# Editing a nanobody against a DUF1828 domain-containing protein

A helix-borne phenylalanine, lying near a short strand, was the landmark of this site on the DUF1828 domain-containing protein from Anaerobutyricum hallii. The binder was a 124-residue nanobody. All structures and binding outcomes here were predictions, with no measured affinities behind them.

Target sequence: MRLEGETVLFTDDGYTLNPLYMTGLQLAPAQKKALDSILRQYGVTLNGNALETKSSIETFAQRKHLFLQAIMRVDAFLSDVCLMT

Starting nanobody: QVQLQESGGGLEQAGDSLRLSCAASGLGFSRYDYGWFRQAPGKEREFVAYINGGGFLKYYTNSVKGRFTISRDNAKNTVYLQMNSLKPEDTAVYYCARLSSSRDGYYEEYYDYWGQGTQVTVSS

This is the structural model for those sequences.
């Protein structure tokens, strides 16, 4: 059996941040820093507006779970941003 | 019972783009997750991409990262695979499949309905 160190890319294709993008709102420096902090906590990176994280096959279930938690956390962050603006 | 029908395959040159469609018949399309798999000649069928019912969670095998995009249109009961920057190693029969309930969409044994497949051939 050939094990190639296969990885998968989890992404939301920009779904989570899309509402912010579509409204044209820019995050203040403190808000950008807060978002970066959230993303670092979950091992998530930005590719444009897309939230992304990589997983090995062995860590697939744990990484999927953490990625879904990250999406929910960013959603809550964006709701707070919209309420303050 | 659900029937899945892939379409959009064909002969392409390296660097070309192609969009595959998977039309799903039956009720409850929006409640289900879908995946694309492919099988190259002489190889085992492999995972390509997955999308959840809500369309906000996707994952891709690493070899198609940045080139392929899975999407869905719940009004048309259709799942899509947009394939950009095609390479000869993308040559395969592409299958659409529906995931059985709340399972991980990477493993093909968790899919209970499969399409007939559509051939994609990429020449250099």
């Amino acid at each position: 059996m050939r094990l190639e160190g296969e990885t998968v890319l989890f992404t939301d294709d920009g779904y989570t941040l899309n509402p912010l993008y579509m409204t044209g709102l820019q995050l203040a420096p403190a808000q950008k820093k807060a978002l970066d902090s959230i993303l670092r906590q979950y091992g998530v990176t930005l590719n444009g507006n897309a939230l992304e994280t990589k997983s090995s096959i062995e860590t697939f279930a744990q990484r999927k779970h953490l990625f879904l938690q990250a999406i929910m956390r960013v959603d809550a962050f964006l709701s707070d941003v919209c309420l303050m603006t | 019972q659900v029937q899945l029908q892939e379409s959009g395959g064909g002969l392409e040159q390296a660097g070309d783009s192609l969009r595959l469609s998977c039309a799903a018949s039956g009720l409850g399309f929006s409640r289900y997750d879908y995946g694309w798999f492919r099988q190259a000649p002489g190889k085992e069928r492999e995972f390509v991409a997955y999308i959840n019912g809500g369309g906000f969670l996707k994952y891709y095998t690493n070899s198609v990262k940045g080139r392929f995009t899975i999407s869905r249109d719940n009004a048309k009961n259709t799942v899509y695979l947009q394939m950009n920057s095609l390479k000869p190693e993308d040559t395969a029969v592409y299958y659409c499949a529906r995931l059985s309930s709340s399972r991980d969409g990477y493993y093909e044994e968790y899919y209970d309905y499969w399409g007939q497949g559509t051939q994609v051939t990429v020449s250099s």

Numbering runs sequentially along each chain and follows no antibody scheme.

In the starting model, binder K58, Y60 and N62 made backbone hydrogen bonds to the target's strand at T11, L9 and T7. Binder Y59 in CDR2, and D104 and Y106 in CDR3, gathered around the target's phenylalanine, F60. Binder F56 and L57 reached further along the helical surface. Every edit below was to the binder, and each design was built on and compared with the incumbent, the best design up to that point.

## Design 1: K58F, Y59Q, Y106I

K58F and Y59Q in CDR2, together with Y106I in CDR3, were predicted to diminish binding sharply. Binder K58 had formed a salt bridge with target D13, Y59 had rested against target F10 and F60, and Y106 had covered target V8, I57 and F60. The variant could not be placed reliably, so its contacts were unknown. Removing two aromatic rings from a hydrophobic patch was a plausible cause, but the edits were not separated. The starting design stayed the incumbent.

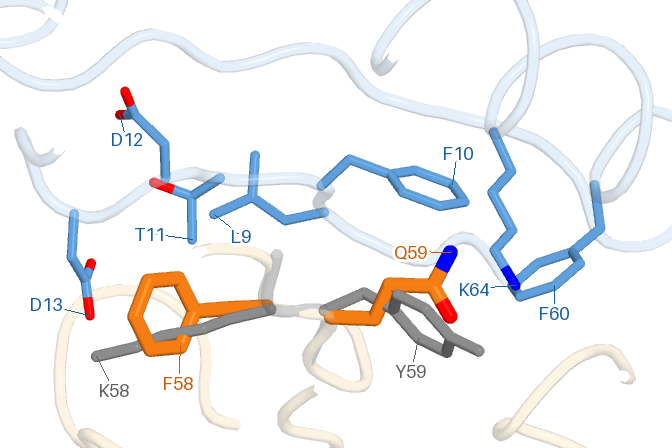
K58F and Y59Q overlaid on the incumbent's pose near target F10, D13 and F60, with old side chains gray, new ones orange and target residues blue. Here and below, any dashes link polar atoms that lie close in one sampled model; the text counts only contacts that most of the models share.

## Design 2: R103E

R103E, in CDR3, left predicted binding essentially unchanged. The arginine had only grazed target K64. With glutamate there, a backbone hydrogen bond to K64 appeared, while binder K65 lost its packing against target K54. The charge reversal produced no salt bridge, suggesting that this side chain contributed little. The edit was not kept.

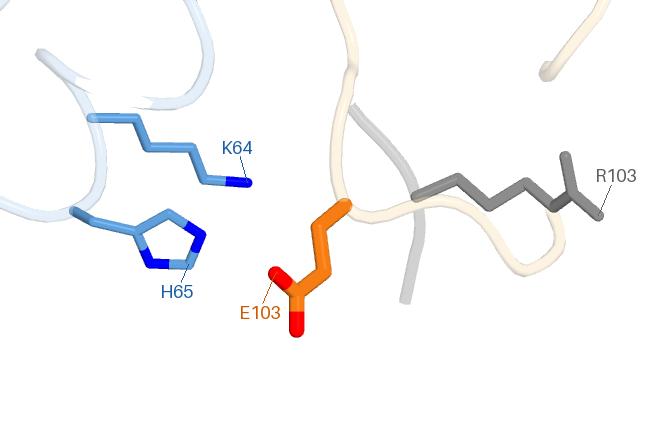
R103E beside target K64 and H65.

## Design 3: K58G

Predicted binding was much weaker with K58G. The lysine had lain against target D13 and paired with its charge, while its backbone bonded to target T11. With glycine, no dependable binding mode emerged. Glycine can make the same backbone bond, but it offers no side-chain contact and favors strands poorly, so it may have loosened the pairing between the chains. The incumbent stood.

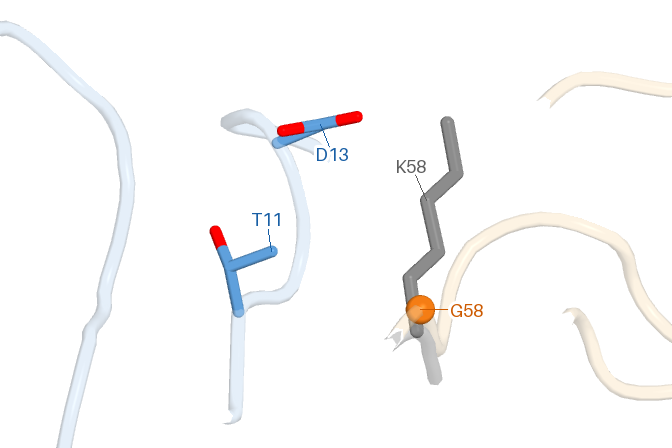
K58G superimposed on the incumbent's pose, with target T11 and D13.

## Design 4: F56S, L57I, D104G

Combining F56S and L57I in CDR2 with D104G in CDR3 was predicted to diminish binding greatly. Binder F56 had leaned on target Y15, and L57 on target K64, F67 and L68. Binder D104 had touched target F60 and formed a salt bridge with K64. The new complex was too uncertain to interpret. Serine and glycine both removed contact surface, and isoleucine branches closer to the backbone than leucine, so any of the three could have contributed. None was retained.

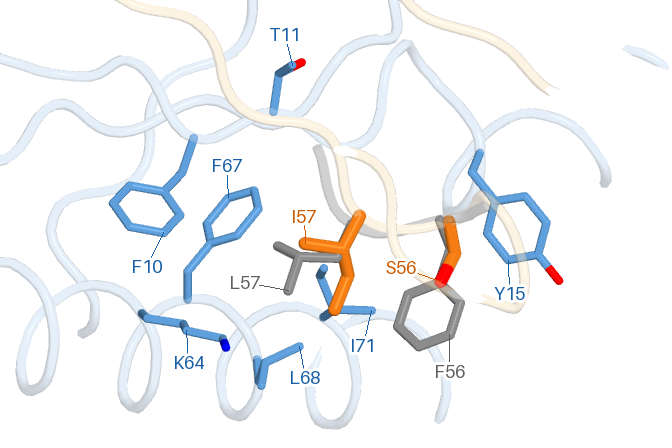
L57I and F56S laid onto the incumbent's pose, facing target Y15, K64, F67 and L68.

## Design 5: G55Q, L57M, Y59I

With G55Q, L57M and Y59I, all in CDR2, predicted binding was far stronger. Binder M57 kept the leucine's contacts with target K64, F67 and L68 and also reached F10. Binder I59 kept the tyrosine's contacts with target F10 and F60 and added V8. Binder Q55 just brushed target D12, where glycine had made no consistent contact. Elsewhere, binder F56 picked up target L68, and binder K65 lost its packing against target K54.

Flexible methionine and strand-favoring isoleucine probably fitted the hydrophobic surface between strand and helix more fully, although no single edit could be credited. All three were carried forward in the new incumbent.

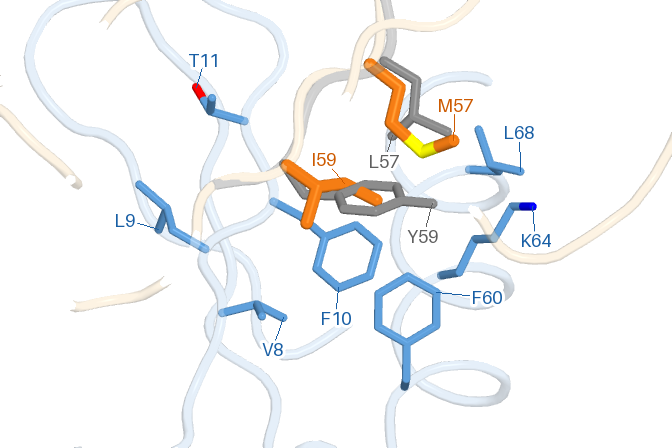
L57M and Y59I among target V8, F10, F60, K64 and L68.

## Design 6: F56W, G105I, Y106W

F56W in CDR2, plus G105I and Y106W in CDR3, made predicted binding far weaker. In the incumbent, binder F56 met target Y15 and L68, G105 skimmed target F60, and Y106 lay across target V8, I57 and F60. The variant had no trustworthy placement. All three replacements were bulkier, so crowding was possible, but no particular clash was established. They were discarded.

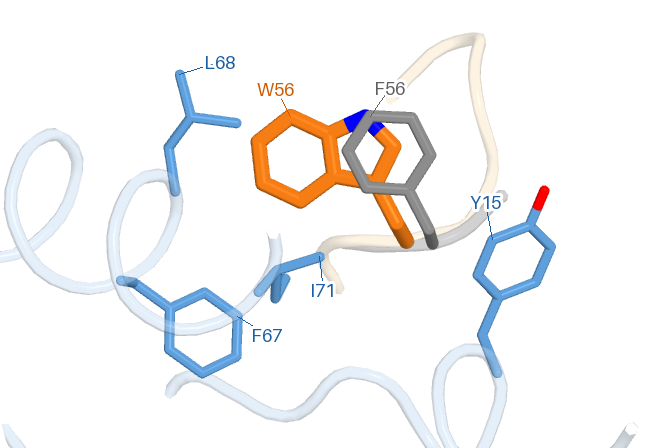
F56W near target Y15, F67, L68 and I71.

## Design 7: F56E, I59S, G105N

The trio F56E, I59S and G105N was predicted to diminish binding severely. Binder F56 and I59 had supplied nonpolar surface to target Y15, L68, V8, F10 and F60, whereas G105 had made only slight contact with F60. No clear binding mode survived. Glutamate and serine seemed poor partners for those largely hydrophobic residues, and the effect of the asparagine could not be told apart. Design 5 remained the incumbent.

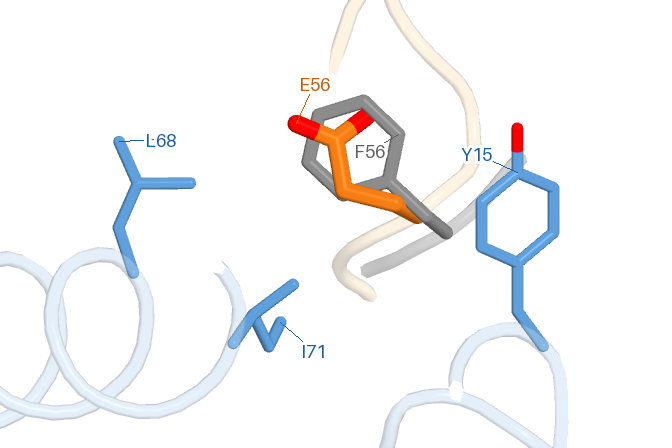
F56E with target Y15, L68 and I71.

## Design 8: D104I

Predicted binding was weaker after D104I. Both aspartate and isoleucine sat against target F60, so the packing contacts did not explain the drop. Isoleucine could not offer the salt bridge to target K64 seen in the starting design, and its branching may have suited the loop less well. The aspartate was kept.

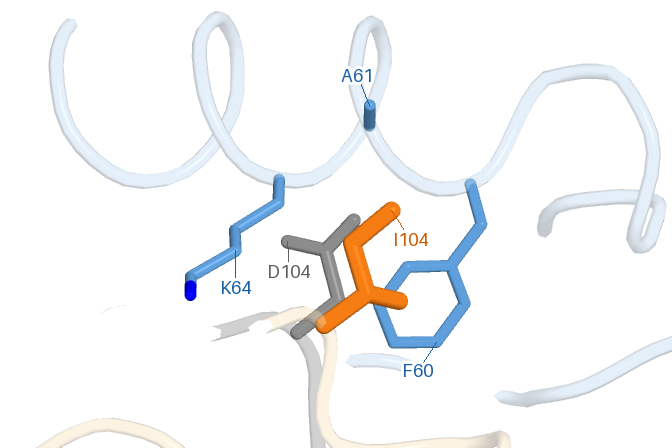
D104I next to target F60, A61 and K64.

## Design 9: M57F

M57F made no appreciable difference to predicted binding. Phenylalanine touched the same target residues as methionine: F10, K64, F67 and L68. Binder Y60 gained packing against target L9 and a hydrogen bond to D13, and binder Y106 gained a hydrogen bond to target E6, but binder F56 lost target L68. The position apparently accepted either large hydrophobic side chain. Methionine stayed.

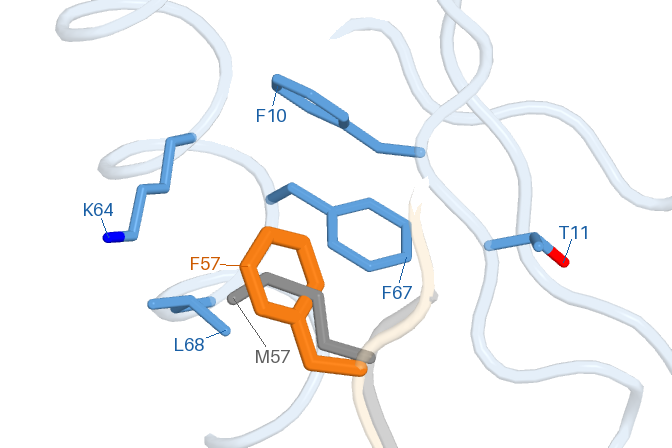
M57F amid target F10, K64, F67 and L68.

## Design 10: Y106H

On its own, Y106H was predicted to diminish binding substantially. The tyrosine had spanned target V8, I57 and F60, whereas histidine held on to F60 alone. The smaller, more polar ring probably left too much of this hydrophobic patch uncovered, so being aromatic was not enough. The incumbent was unchanged.

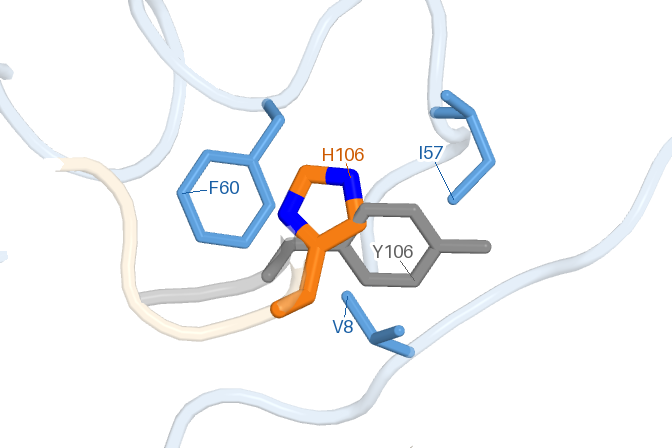
Y106H facing target V8, I57 and F60.

## Design 11: K58N, I59V, G105R

For K58N, I59V and G105R together, predicted binding was much weaker. Binder K58 had engaged target T11 and D13, I59 had contacted target V8, F10 and F60, and G105 had been at the edge of F60. The variant's position on the target was unresolved. Asparagine removed the charge opposite D13, valine shortened a hydrophobic side chain, and arginine added positive charge near target K64. Which of these mattered was unclear, and none went forward.

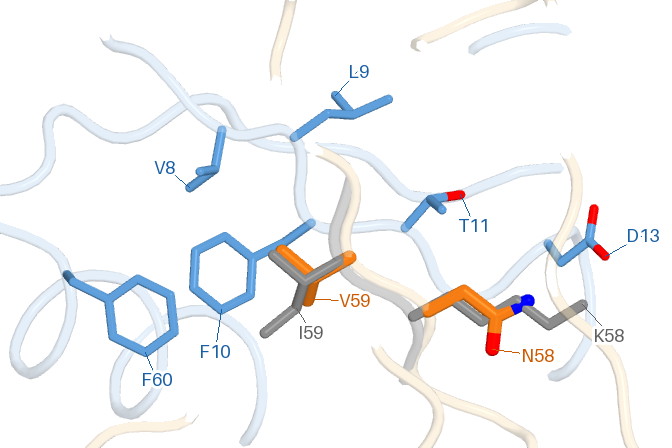
K58N and I59V overlaid on the incumbent's pose, with target V8, F10, T11, D13 and F60.

## Design 12: M57G

M57G was predicted to diminish binding drastically. Methionine had linked target F10 on the strand to K64, F67 and L68 on the helical side, and without it no credible complex was obtained. Since leucine, methionine and phenylalanine had all been accommodated, the position seemed to need hydrophobic bulk, though glycine's flexibility may also have hurt. The edit was dropped.

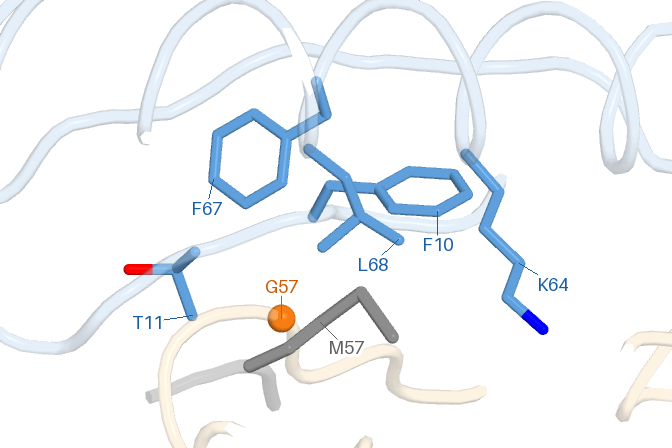
M57G with target F10, K64, F67 and L68.

## Design 13: M57F, K58E, I59F

Predicted binding became far weaker when M57F, K58E and I59F were combined. The original side chains had contacted target F10, D13, F60 and their neighbors, but the replacements could not be modelled with any certainty. M57F alone had been neutral, which pointed to the other edits or to the combination. Glutamate may have been repelled by target D13, and two new rings may have crowded each other around target F10. Design 5 held its place.

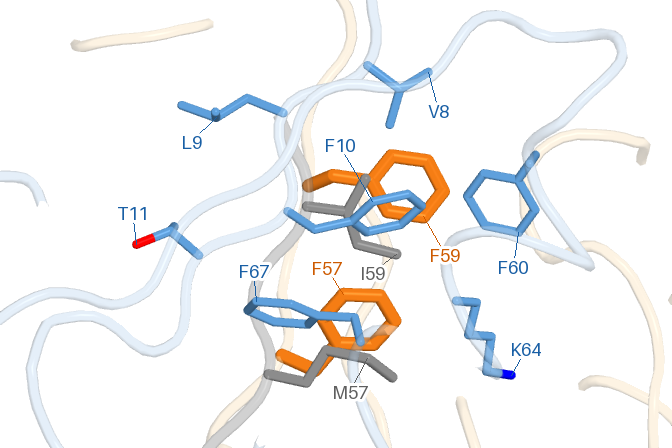
M57F and I59F around target V8, F10, F60 and F67.

## Design 14: F56N, D104S, Y106G

F56N, D104S and Y106G were jointly predicted to diminish binding by a wide margin. Binder N56 still met target Y15 but exchanged L68 for I71. Binder S104 gave up target F60 and only brushed A61 and K64, while G106 lost target V8 and scarcely reached I57 and F60. Target K64 gained a salt bridge from binder D33 and a hydrogen bond from binder Y50, which apparently could not make up for the lost hydrophobic cover. The edits were set aside.

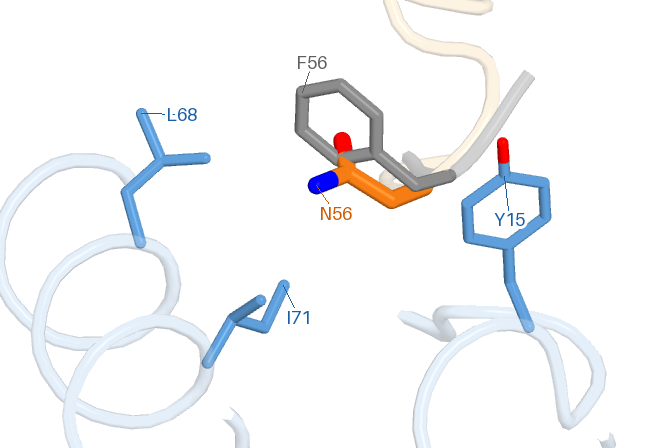
F56N beside target Y15, L68 and I71.

## Design 15: K58Y

K58Y was predicted to boost binding. Tyrosine preserved the backbone hydrogen bond to target T11 and gave up the salt bridge with D13, instead lying along T11, D12 and D13. A broad ring that favors strands probably repaid the lost charge pair. This also suggested that the glycine in design 3 had cost more than just a charge. Y58 joined the incumbent.

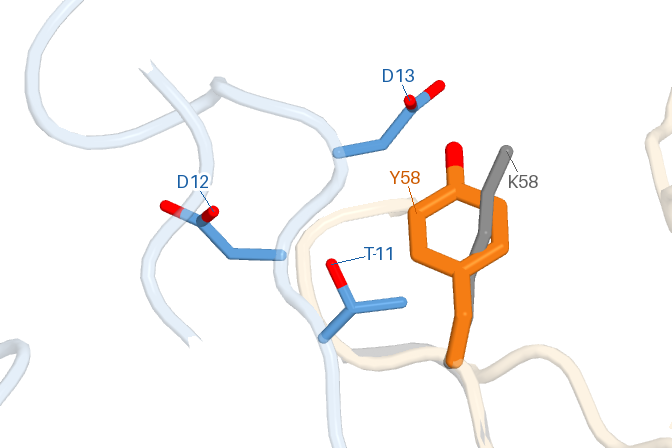
K58Y alongside target T11, D12 and D13.

## Design 16: G105Q

With G105Q, predicted binding was stronger. Glycine had only skimmed target F60, whereas glutamine settled against the ring and hydrogen-bonded to target K64. Binder R103 gained a backbone hydrogen bond to K64, and binder D104 lost a salt bridge with it. Glutamine seemed to suit this boundary by offering methylene groups to the ring and an amide to the lysine. The edit was kept.

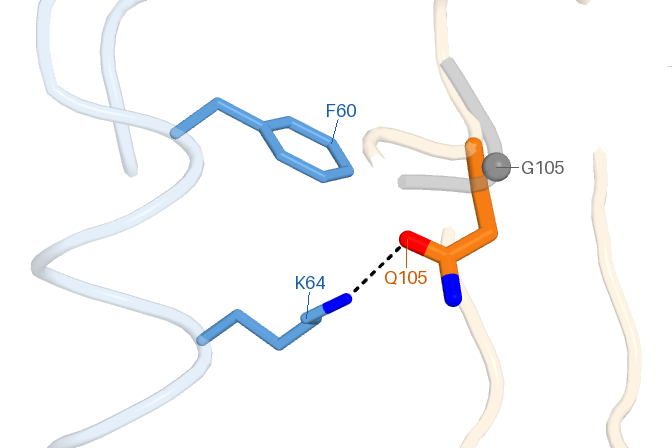
G105Q with target F60 and K64.

## The best design and what the target wanted

Design 16 was the best overall. It carried G55Q, L57M, K58Y, Y59I and G105Q, and its predicted binding was far stronger than the starting nanobody's, with a confidently modelled interface.

Final nanobody: QVQLQESGGGLEQAGDSLRLSCAASGLGFSRYDYGWFRQAPGKEREFVAYINGGQFMYIYTNSVKGRFTISRDNAKNTVYLQMNSLKPEDTAVYYCARLSSSRDQYYEEYYDYWGQGTQVTVSS

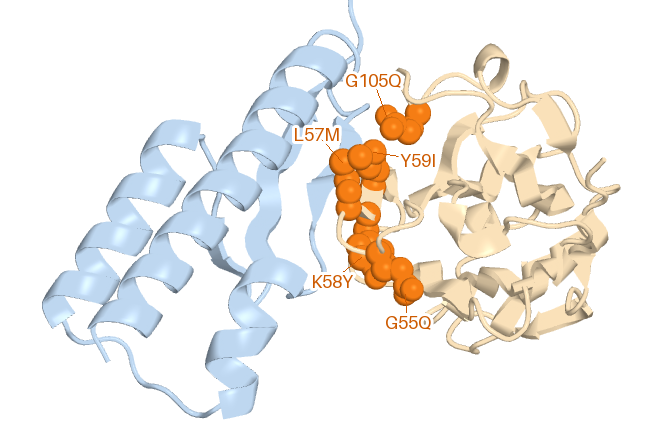
The whole final complex, with the target pale blue, the binder pale orange and side chains that differ from the start as orange spheres.

The predictions favored a binder that paired its backbone with target T7, L9 and T11 and covered the adjoining hydrophobic surface. Binder position 57 needed a large nonpolar side chain, methionine or phenylalanine, against target F10, F67 and L68. At 58, tyrosine did better than lysine. Isoleucine at 59 and phenylalanine at 56 belonged to the best design, though neither position was tested alone.

Around target F60, the predictions favored tyrosine at binder 106, glutamine at 105 and aspartate over isoleucine at 104, while reversing the charge at 103 mattered little. The clearest things to avoid were glycine at 57 or 58 and histidine at 106. Combinations that put small or polar residues at 56, 59 or 106 also fared poorly, as did adding bulk at 56, 105 and 106 at once.